User: The target is an mRNA interferase from Gammaproteobacteria.

Target sequence: MRRGDIWLARLNPNTGAEIGKVRPVVILLAQRYLDAGSPVVMIAPLTTQFWPGMTALRIAVPQRGRLLKDSFVALEQTRALDRSRFGDTRLAELSADEMQILDRQLMAMFGMVIAPH

Starting antibody, numbered sequentially along each chain: VH: DVQLQESGPSLVKPSQTLSLTCSVTGDSITENGYSWIRKFPGNRLEYMGYVYNKGRSYYNPSLKSRISITRDTSKNQYYLDLNSVTTEDTATYYCANVLMIYWGQGTLVTVSA VL: DIVLTQSPATLSVTPGNSVSLSCRASQSVGNLVHWYQQKSHESPRLLIKYSTKLASGIPSRFRGRGRGTRFRLSINSVETEDFGMYFCQQLYGSSVTFGGGTKLEIK

Computed backbone of the complex, before any changes:
């Protein structure tokens, strides 16, 4: 399991606007913690739903590998999952360019972007 | 196999409301968003706005309060209403899904006296 | 609004040669860029979605690349059917915008 991989994971139970069911997720936890065997993995789910007003919270991930549909990373749905929630098979991975976009938008979502002076 | 078809008048007088219909087949508009785009003489494309499921919508600020995009899910149709038109609103009007992968054939609407 | 600036405005090419069309955004749009071809009296035809993904039924001589603010559409070995208008379009902002277009014409 590597940061930027896409795996299937069980997201239930969920409540309200939370994404549930079994869905592709992108691994966000830093590699050093993954390698150390962290029992909890930070992820963001993928969705096929998109509208322009959500674009700062969406990264397009066109179909690739075992990811059979054009999808979007839903950054606002970032959460921690126990390792037991993951399936056995990696579906795909984000490219370096896609991860760079994701990292910038994830930092902005958490308010970590430093305003220029 | 998503298909979109624009319909409505080809001629509208200044100060009137331009009203168009987009009929969608092969997809349910309750599950997906749809938009209106227009192409002016001179090949400039302008995004007009969208309506999406559960009442989400957006209108281009350049059109402000003149535009309304509505839907009838029982007929699987979208509607464009553009109020107080002028000759500057003469364009070919297209409906498309919100991702703009599928487009209608387009309909030319001329605004003149 | 996010402004998309396409260059050149017109590109003359002999069939068989390769070309590259530019689209620049006034701010980062991630990879949320589509490319369209439009011939006279036709609807826009989607060529490239999400900056790099070839649309269904589009010949592999078309290739897209770029992210953030700089995007390019390449056509290897231009064919006579490729002449027409080309538009880039961003879906990042709520106010979706199009570039002004590049006209590809025979030299």
């Amino acid at each position: 399991m590597r940061r930027g991989d896409i795996w299937l994971a069980r997201l239930n139970p969920n409540t309200g606007a939370e994404i549930g069911k079994v869905r592709p997720v992108v691994i966000l936890l830093a590699q050093r913690y993954l390698d150390a065997g962290s029992p909890v993995v930070m992820i963001a789910p993928l969705t096929t739903q998109f509208w322009p007003g959500m674009t700062a919270l969406r990264i397009a991930v066109p179909q690739r590998g075992r990811l059979l549909k054009d999808s979007f990373v839903a950054l606002e749905q970032t959460r921690a999952l126990d390792r037991s929630r993951f399936g056995d098979t990696r579906l795909a991975e984000l490219s370096a360019d896609e991860m760079q976009i994701l990292d910038r938008q994830l930092m902005a979502m958490f308010g970590m972007v430093i305003a220029p002076h | 196999d998503v298909q979109l078809q624009e319909s409505g008048p080809s001629l509208v007088k200044p100060s009137q409301t331009l009203s168009l219909t987009c009929s969608v087949t092969g997809d349910s508009i309750t599950e997906n968003g749809y938009s209106w785009i227009r192409k002016f003489p001179g090949n400039r494309l302008e995004y007009m706005g969208y309506v999406y499921n559960k009442g989400r919508s957006y209108y281009n600020p350049s059109l402000k309060s003149r535009i309304s995009i509505t839907r009838d899910t029982s007929k699987n149709q979208y509607y464009l209403d553009l109020n107080s038109v002028t000759t500057e609103d003469t364009a070919t009007y297209y409906c498309a899904n919100v991702l703009m992968i599928y487009w209608g054939q387009g309909t030319l609407v001329t605004v003149s006296a | 609004d996010i402004v998309l600036t396409q260059s050149p405005a017109t590109l003359s090419v002999t069939p068989g040669n390769s070309v590259s069309l530019s689209c620049r955004a006034s701010q980062s749009v991630g990879n949320l860029v589509h490319w369209y071809q439009q011939k006279s009296h036709e609807s826009p035809r989607l060529l490239i979605k999400y900056s790099t993904k070839l649309a269904s039924g589009i010949p592999s001589r078309f290739r897209g690349r770029g992210r953030g603010t700089r995007f390019r559409l390449s056509i290897n070995s231009v064919e006579t059917e490729d002449f027409g208008m080309y538009f880039c379009q961003q879906l990042y902002g709520s106010s979706v915008t199009f570039g002004g277009g590049t006209k590809l014409e025979i030299k």

Reply: All structures and binding outcomes here are computed predictions, with no assay behind them.

User: What happens with VL p.Gly30Asn and p.Leu32Phe? Gly30 grazes target Ile101, and Leu32 rests against target Phe50 and Thr55.

Reply: This mutant ranks lower than the parent, the best design so far. Its placement on the target is uncertain, so contacts cannot explain why.

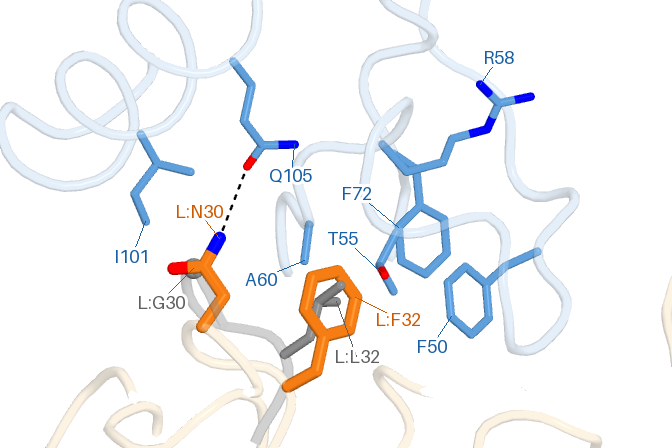
VL p.Leu32Phe and p.Gly30Asn near target Phe50, Thr55 and Ile101, with old side chains gray, new ones orange and target residues blue. In every panel, a dashed line is a polar contact in that particular model; a bond that most other predictions lack is treated as absent in the text.

User: In CDR-L3, VL Tyr92 lies against target Thr55 and Ala56, its backbone hydrogen-bonding to Thr55, while Val96 touches target Pro52. What about p.Tyr92Leu with p.Val96Ser?

Reply: The pair is predicted to be very damaging, and no reliable complex emerges. Both side chains shrink, which may cost nonpolar contact.

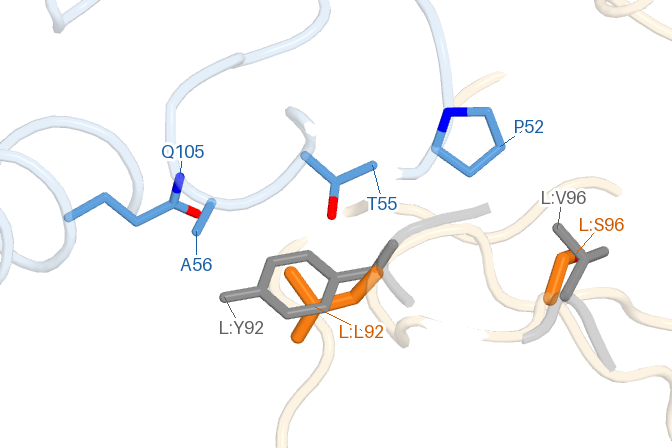
VL p.Tyr92Leu and p.Val96Ser with target Pro52, Thr55 and Ala56.

User: And VL p.Gly30Arg, beside target Ile101, with p.Lys53Pro? Lys53 contacts target Pro62 and hydrogen-bonds to the Gln63 backbone.

Reply: It ranks lower, with no dependable pose. Arginine adds bulk and charge, while proline restricts the backbone of CDR-L2; either might be responsible.

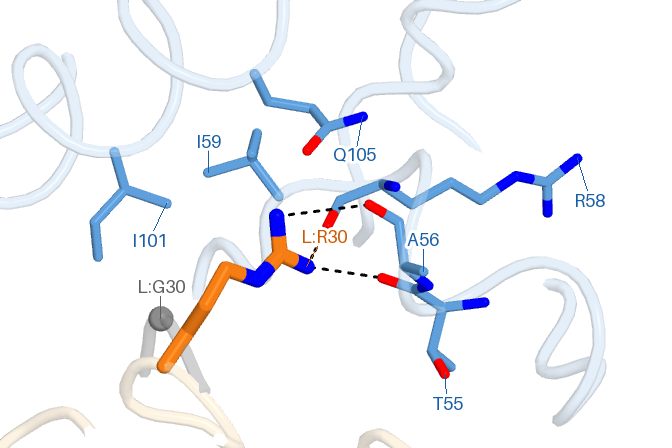
VL p.Gly30Arg near target Ile101 and Gln105.

User: Next come VH p.Arg56Val, VL p.Lys49Gln and VL p.Val96Asp. The old residues respectively touch target Trp51, form a salt bridge with Asp70 and touch Pro52.

Reply: Together they are predicted to be very harmful, leaving the binding mode unresolved. Glutamine cannot keep the salt bridge, and aspartate may bring charge to a nonpolar patch, but their effects cannot be separated.

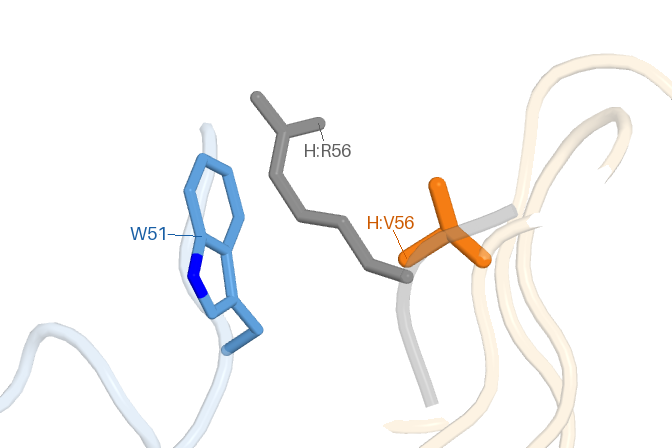
VH p.Arg56Val beside target Trp51.

User: VH Tyr50 meets target Trp51 and Pro52, and VL Tyr50 covers target Ala60, Pro62 and Phe72. How do VH p.Tyr50His and VL p.Tyr50Asn fare?

Reply: They rank far lower, without a trustworthy pose. Broad tyrosine rings suit proline and aromatic surfaces, which smaller polar residues probably cover less well.

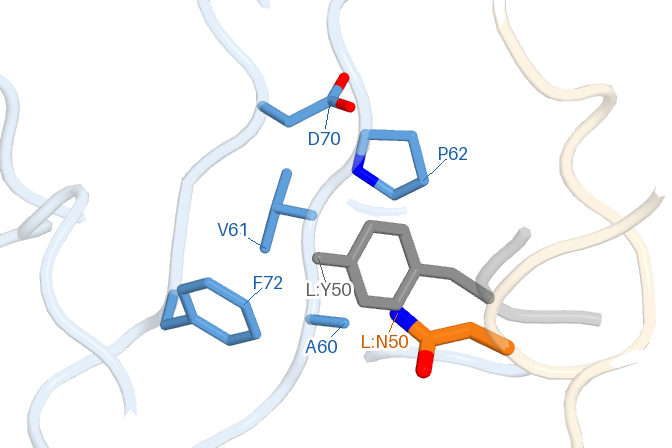
VL p.Tyr50Asn with target Ala60, Pro62 and Phe72.

User: What of VH p.Tyr52Glu with VL p.Lys49Leu? Tyr52 leans on target Trp51, and Lys49 pairs with target Asp70.

Reply: The combination is predicted to be severely damaging. No clear docking remains, possibly because an aromatic contact and a charge pair disappear together.

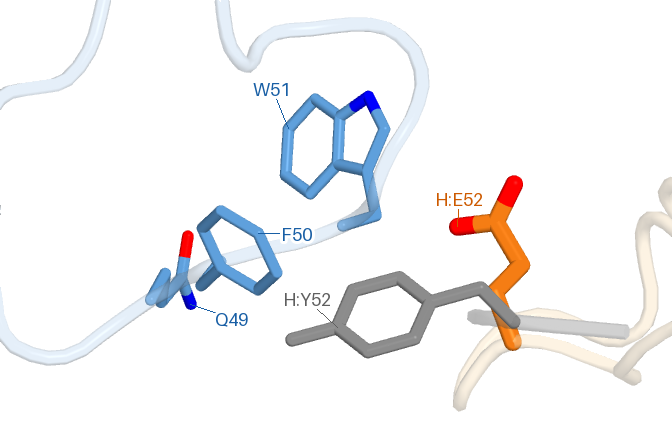
VH p.Tyr52Glu near target Phe50 and Trp51.

User: Suppose VL p.Gly30Asn and p.Leu32Phe return alongside VH p.Leu99Lys. In the parent, Gly30 skims target Ile101, Leu32 touches Phe50 and Thr55, and Leu99 in CDR-H3 touches Phe50.

Reply: This is predicted to be advantageous and becomes the parent. VH Lys99 hydrogen-bonds to the target's Thr48 backbone and lies against Phe50 and Phe72. VL Asn30 contacts target Ile101 and hydrogen-bonds to Gln105, while VL Phe32 spreads across target Phe50, Thr55, Arg58, Ile59, Ala60 and Phe72.

The VL pair alone ranks lower, so Lys99 makes the difference in this background. Its long hydrocarbon stem probably preserves leucine's packing while its amine adds a polar anchor.

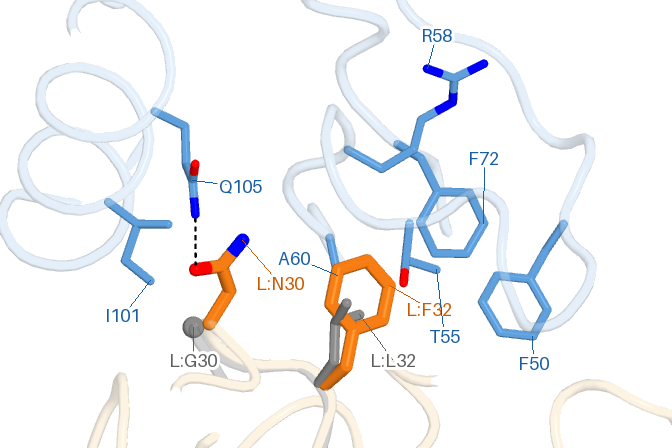
VL p.Leu32Phe and p.Gly30Asn with target Phe50, Phe72, Ile101 and Gln105.

User: What if VL p.Phe32Tyr accompanies p.Tyr92Phe? Phe32 spans that patch between target Phe50 and Phe72, and Tyr92 sits on target Thr55 and Ala56.

Reply: The mutant ranks far lower and cannot be placed reliably. One ring gains a hydroxyl and the other loses one. Tyr92 makes its hydrogen bond through the backbone, so the known contacts do not explain the drop.

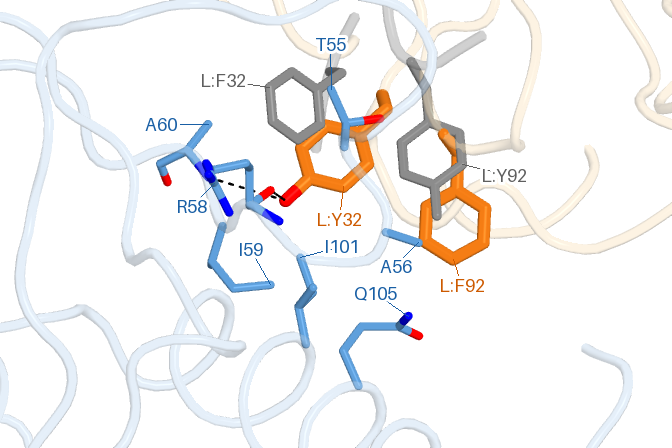
VL p.Phe32Tyr and p.Tyr92Phe near target Thr55, Ala56 and Arg58.

User: VH Tyr58 has no consistent target contact, and VH Val98 touches target Pro52. What do p.Tyr58Ser and p.Val98Ile do?

Reply: They are predicted to be helpful, and both carry forward. Ile98 reaches target Phe50 as well as Pro52, while Ser58 makes no stable contact. Isoleucine's extra carbon plausibly fills nonpolar space, though an indirect contribution from serine remains possible.

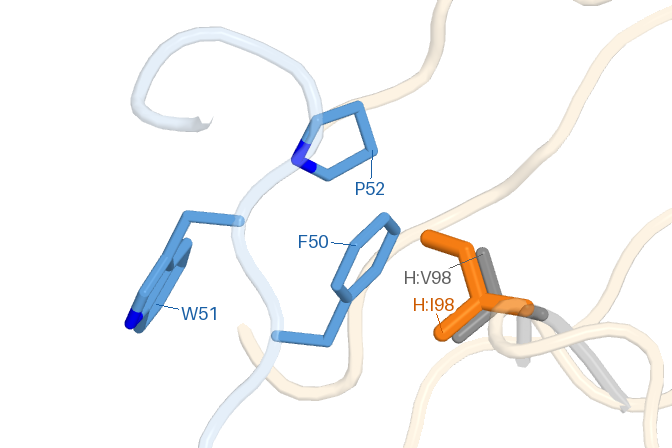
VH p.Val98Ile with target Phe50, Trp51 and Pro52.

User: How about VL p.Asn30Val and p.Phe32Val? Asn30 now touches target Ile101 and Gln105, and Phe32 contacts Phe50, Thr55, Arg58, Ala60 and Phe72.

Reply: These replacements are predicted to be very harmful, with no convincing pose. Valine is probably too short to span the ring's patch, and it lacks asparagine's polar amide.

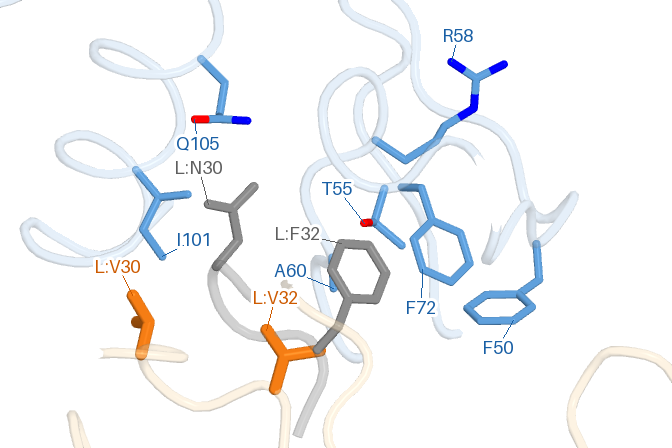
VL p.Phe32Val and p.Asn30Val near target Phe50, Phe72 and Ile101.

User: And VH p.Lys99Ala with VL p.Tyr50Val? Lys99 engages the target's Thr48 backbone and Phe50; Tyr50 covers target Ala60, Pro62, Asp70 and Phe72.

Reply: That mutant ranks far below the parent, and its orientation is uncertain. Shortening both side chains likely removes a polar anchor and a broad packing surface.

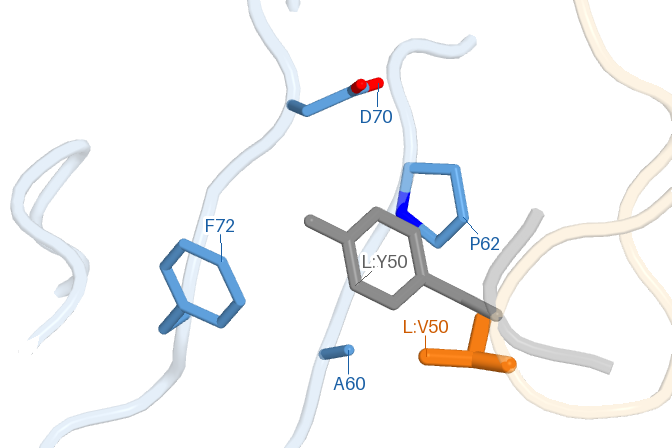
VL p.Tyr50Val with target Ala60, Pro62, Asp70 and Phe72.

User: Consider VH p.Gly33Ile with VL p.Lys53Ser. Gly33 has no persistent target contact, whereas Lys53 touches target Pro62 and bonds to the Gln63 backbone.

Reply: The mutant ranks higher and takes over as parent. VH Ile33 gains contact with target Trp51, and VL Ser53 keeps Pro62 but loses the hydrogen bond. That bond appears dispensable here. Nonpolar packing on the tryptophan may explain the gain, although neither replacement is assessed alone.

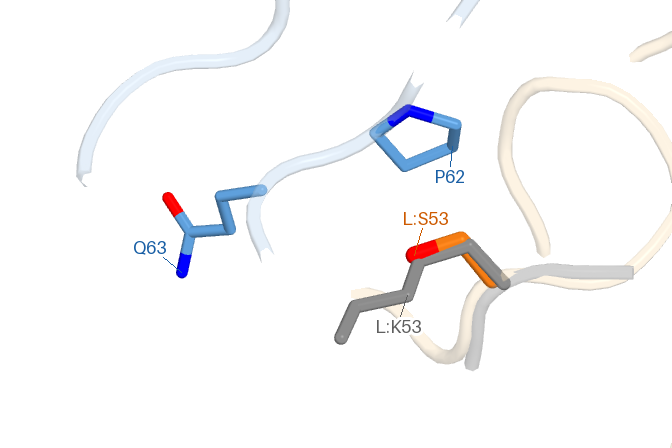
VL p.Lys53Ser beside target Pro62 and Gln63.

User: VL Asn31 hydrogen-bonds to the target's Ala60 backbone and touches Ile101, while VL Leu91 touches target Phe50. What follows from p.Asn31Asp and p.Leu91Met?

Reply: The prediction is that they are highly damaging, with no well-defined complex. Aspartate lacks asparagine's side-chain hydrogen-bond donor and could be repelled by nearby target Glu98. The more flexible methionine may also contribute.

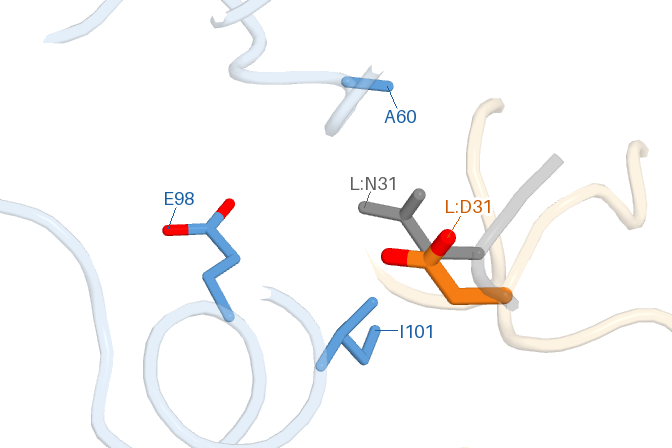
VL p.Asn31Asp near target Ala60, Glu98 and Ile101.

User: What about VL p.Tyr50Lys and p.Ser53Gly? Both old residues touch target Pro62, and Tyr50 also reaches Ala60, Asp70 and Phe72.

Reply: They rank far lower, without a credible pose. Every mutant lacking VL Tyr50 falls sharply, suggesting that its ring matters, though each carries another replacement. Here glycine may also loosen the loop.

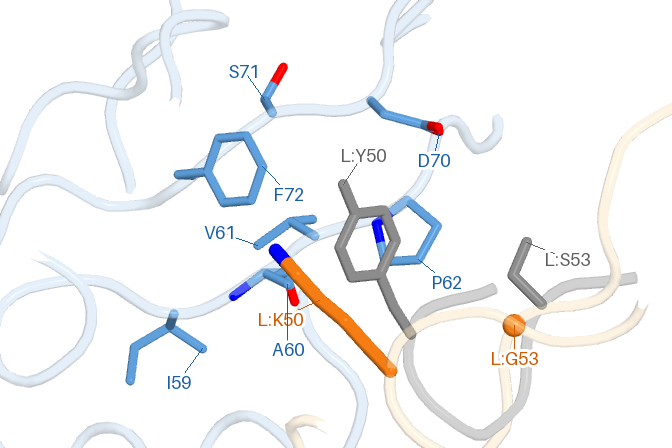
VL p.Tyr50Lys and p.Ser53Gly with target Pro62, Asp70 and Phe72.

User: And VL p.Phe32Tyr with p.Val96Phe? Phe32 still lies on target Phe50, Thr55, Arg58, Ala60 and Phe72, while Val96 no longer has a regular contact.

Reply: This pair is predicted to be advantageous and is kept. Tyr32 retains those contacts and adds a hydrogen bond to the target's Arg58 backbone, while Phe96 meets target Phe50. Meanwhile VH Ile98 loses target Pro52, and VL Leu91 loses Phe50. The new bond and aromatic packing plausibly outweigh those losses.

Since Tyr32 fits here, its earlier poor result may reflect the accompanying p.Tyr92Phe, although the background also differs.

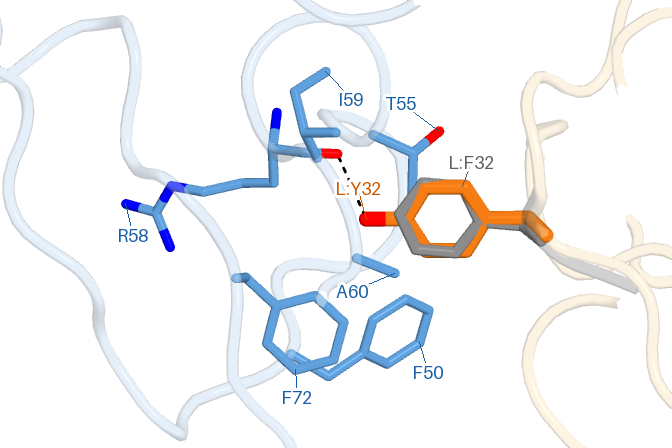
VL p.Phe32Tyr with target Phe50, Thr55, Arg58 and Phe72.

User: Which design is best overall?

Reply: That last mutant, which ranks far higher than the start and has a confidently predicted interface. It carries VH p.Gly33Ile, p.Tyr58Ser, p.Val98Ile and p.Leu99Lys, plus VL p.Gly30Asn, p.Leu32Tyr, p.Lys53Ser and p.Val96Phe.

Final sequences: VH: DVQLQESGPSLVKPSQTLSLTCSVTGDSITENIYSWIRKFPGNRLEYMGYVYNKGRSSYNPSLKSRISITRDTSKNQYYLDLNSVTTEDTATYYCANIKMIYWGQGTLVTVSA VL: DIVLTQSPATLSVTPGNSVSLSCRASQSVNNYVHWYQQKSHESPRLLIKYSTSLASGIPSRFRGRGRGTRFRLSINSVETEDFGMYFCQQLYGSSFTFGGGTKLEIK

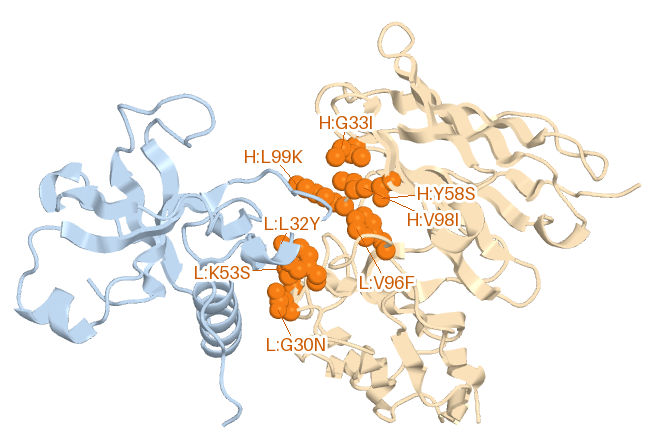
The whole final complex, with the target pale blue, the antibody pale orange and side chains differing from the start as orange spheres.

User: What does this target want from a binder?

Reply: The predictions favor large nonpolar surfaces around target Phe50, supplied by VH Ile98, the stem of VH Lys99, VL Tyr32 and VL Phe96. Tyrosines cover the neighboring patches: VH Tyr50 and Tyr52 at the target's Trp51–Pro52 loop, VL Tyr50 over Ala60, Pro62 and Phe72, and VL Tyr92 on Thr55 and Ala56.

They also favor hydrogen-bonding side chains that reach the target's backbone: VH Lys99 to Thr48, VL Tyr32 to Arg58 and VL Asn31 to Ala60. Positive framework residues complement target acids, with VL Lys49 at Asp70 and VL Arg67, which is never varied, at Asp97. VL position 53 can be as small as serine.

The predictions disfavor shrinking the contacting aromatics, removing the charge at VL Lys49, or placing acids at VH 52, VL 31 or VL 96. Because these replacements all come in combinations, each warning is an inference, and a replacement that ranks lower in one setting can rank higher with different partners.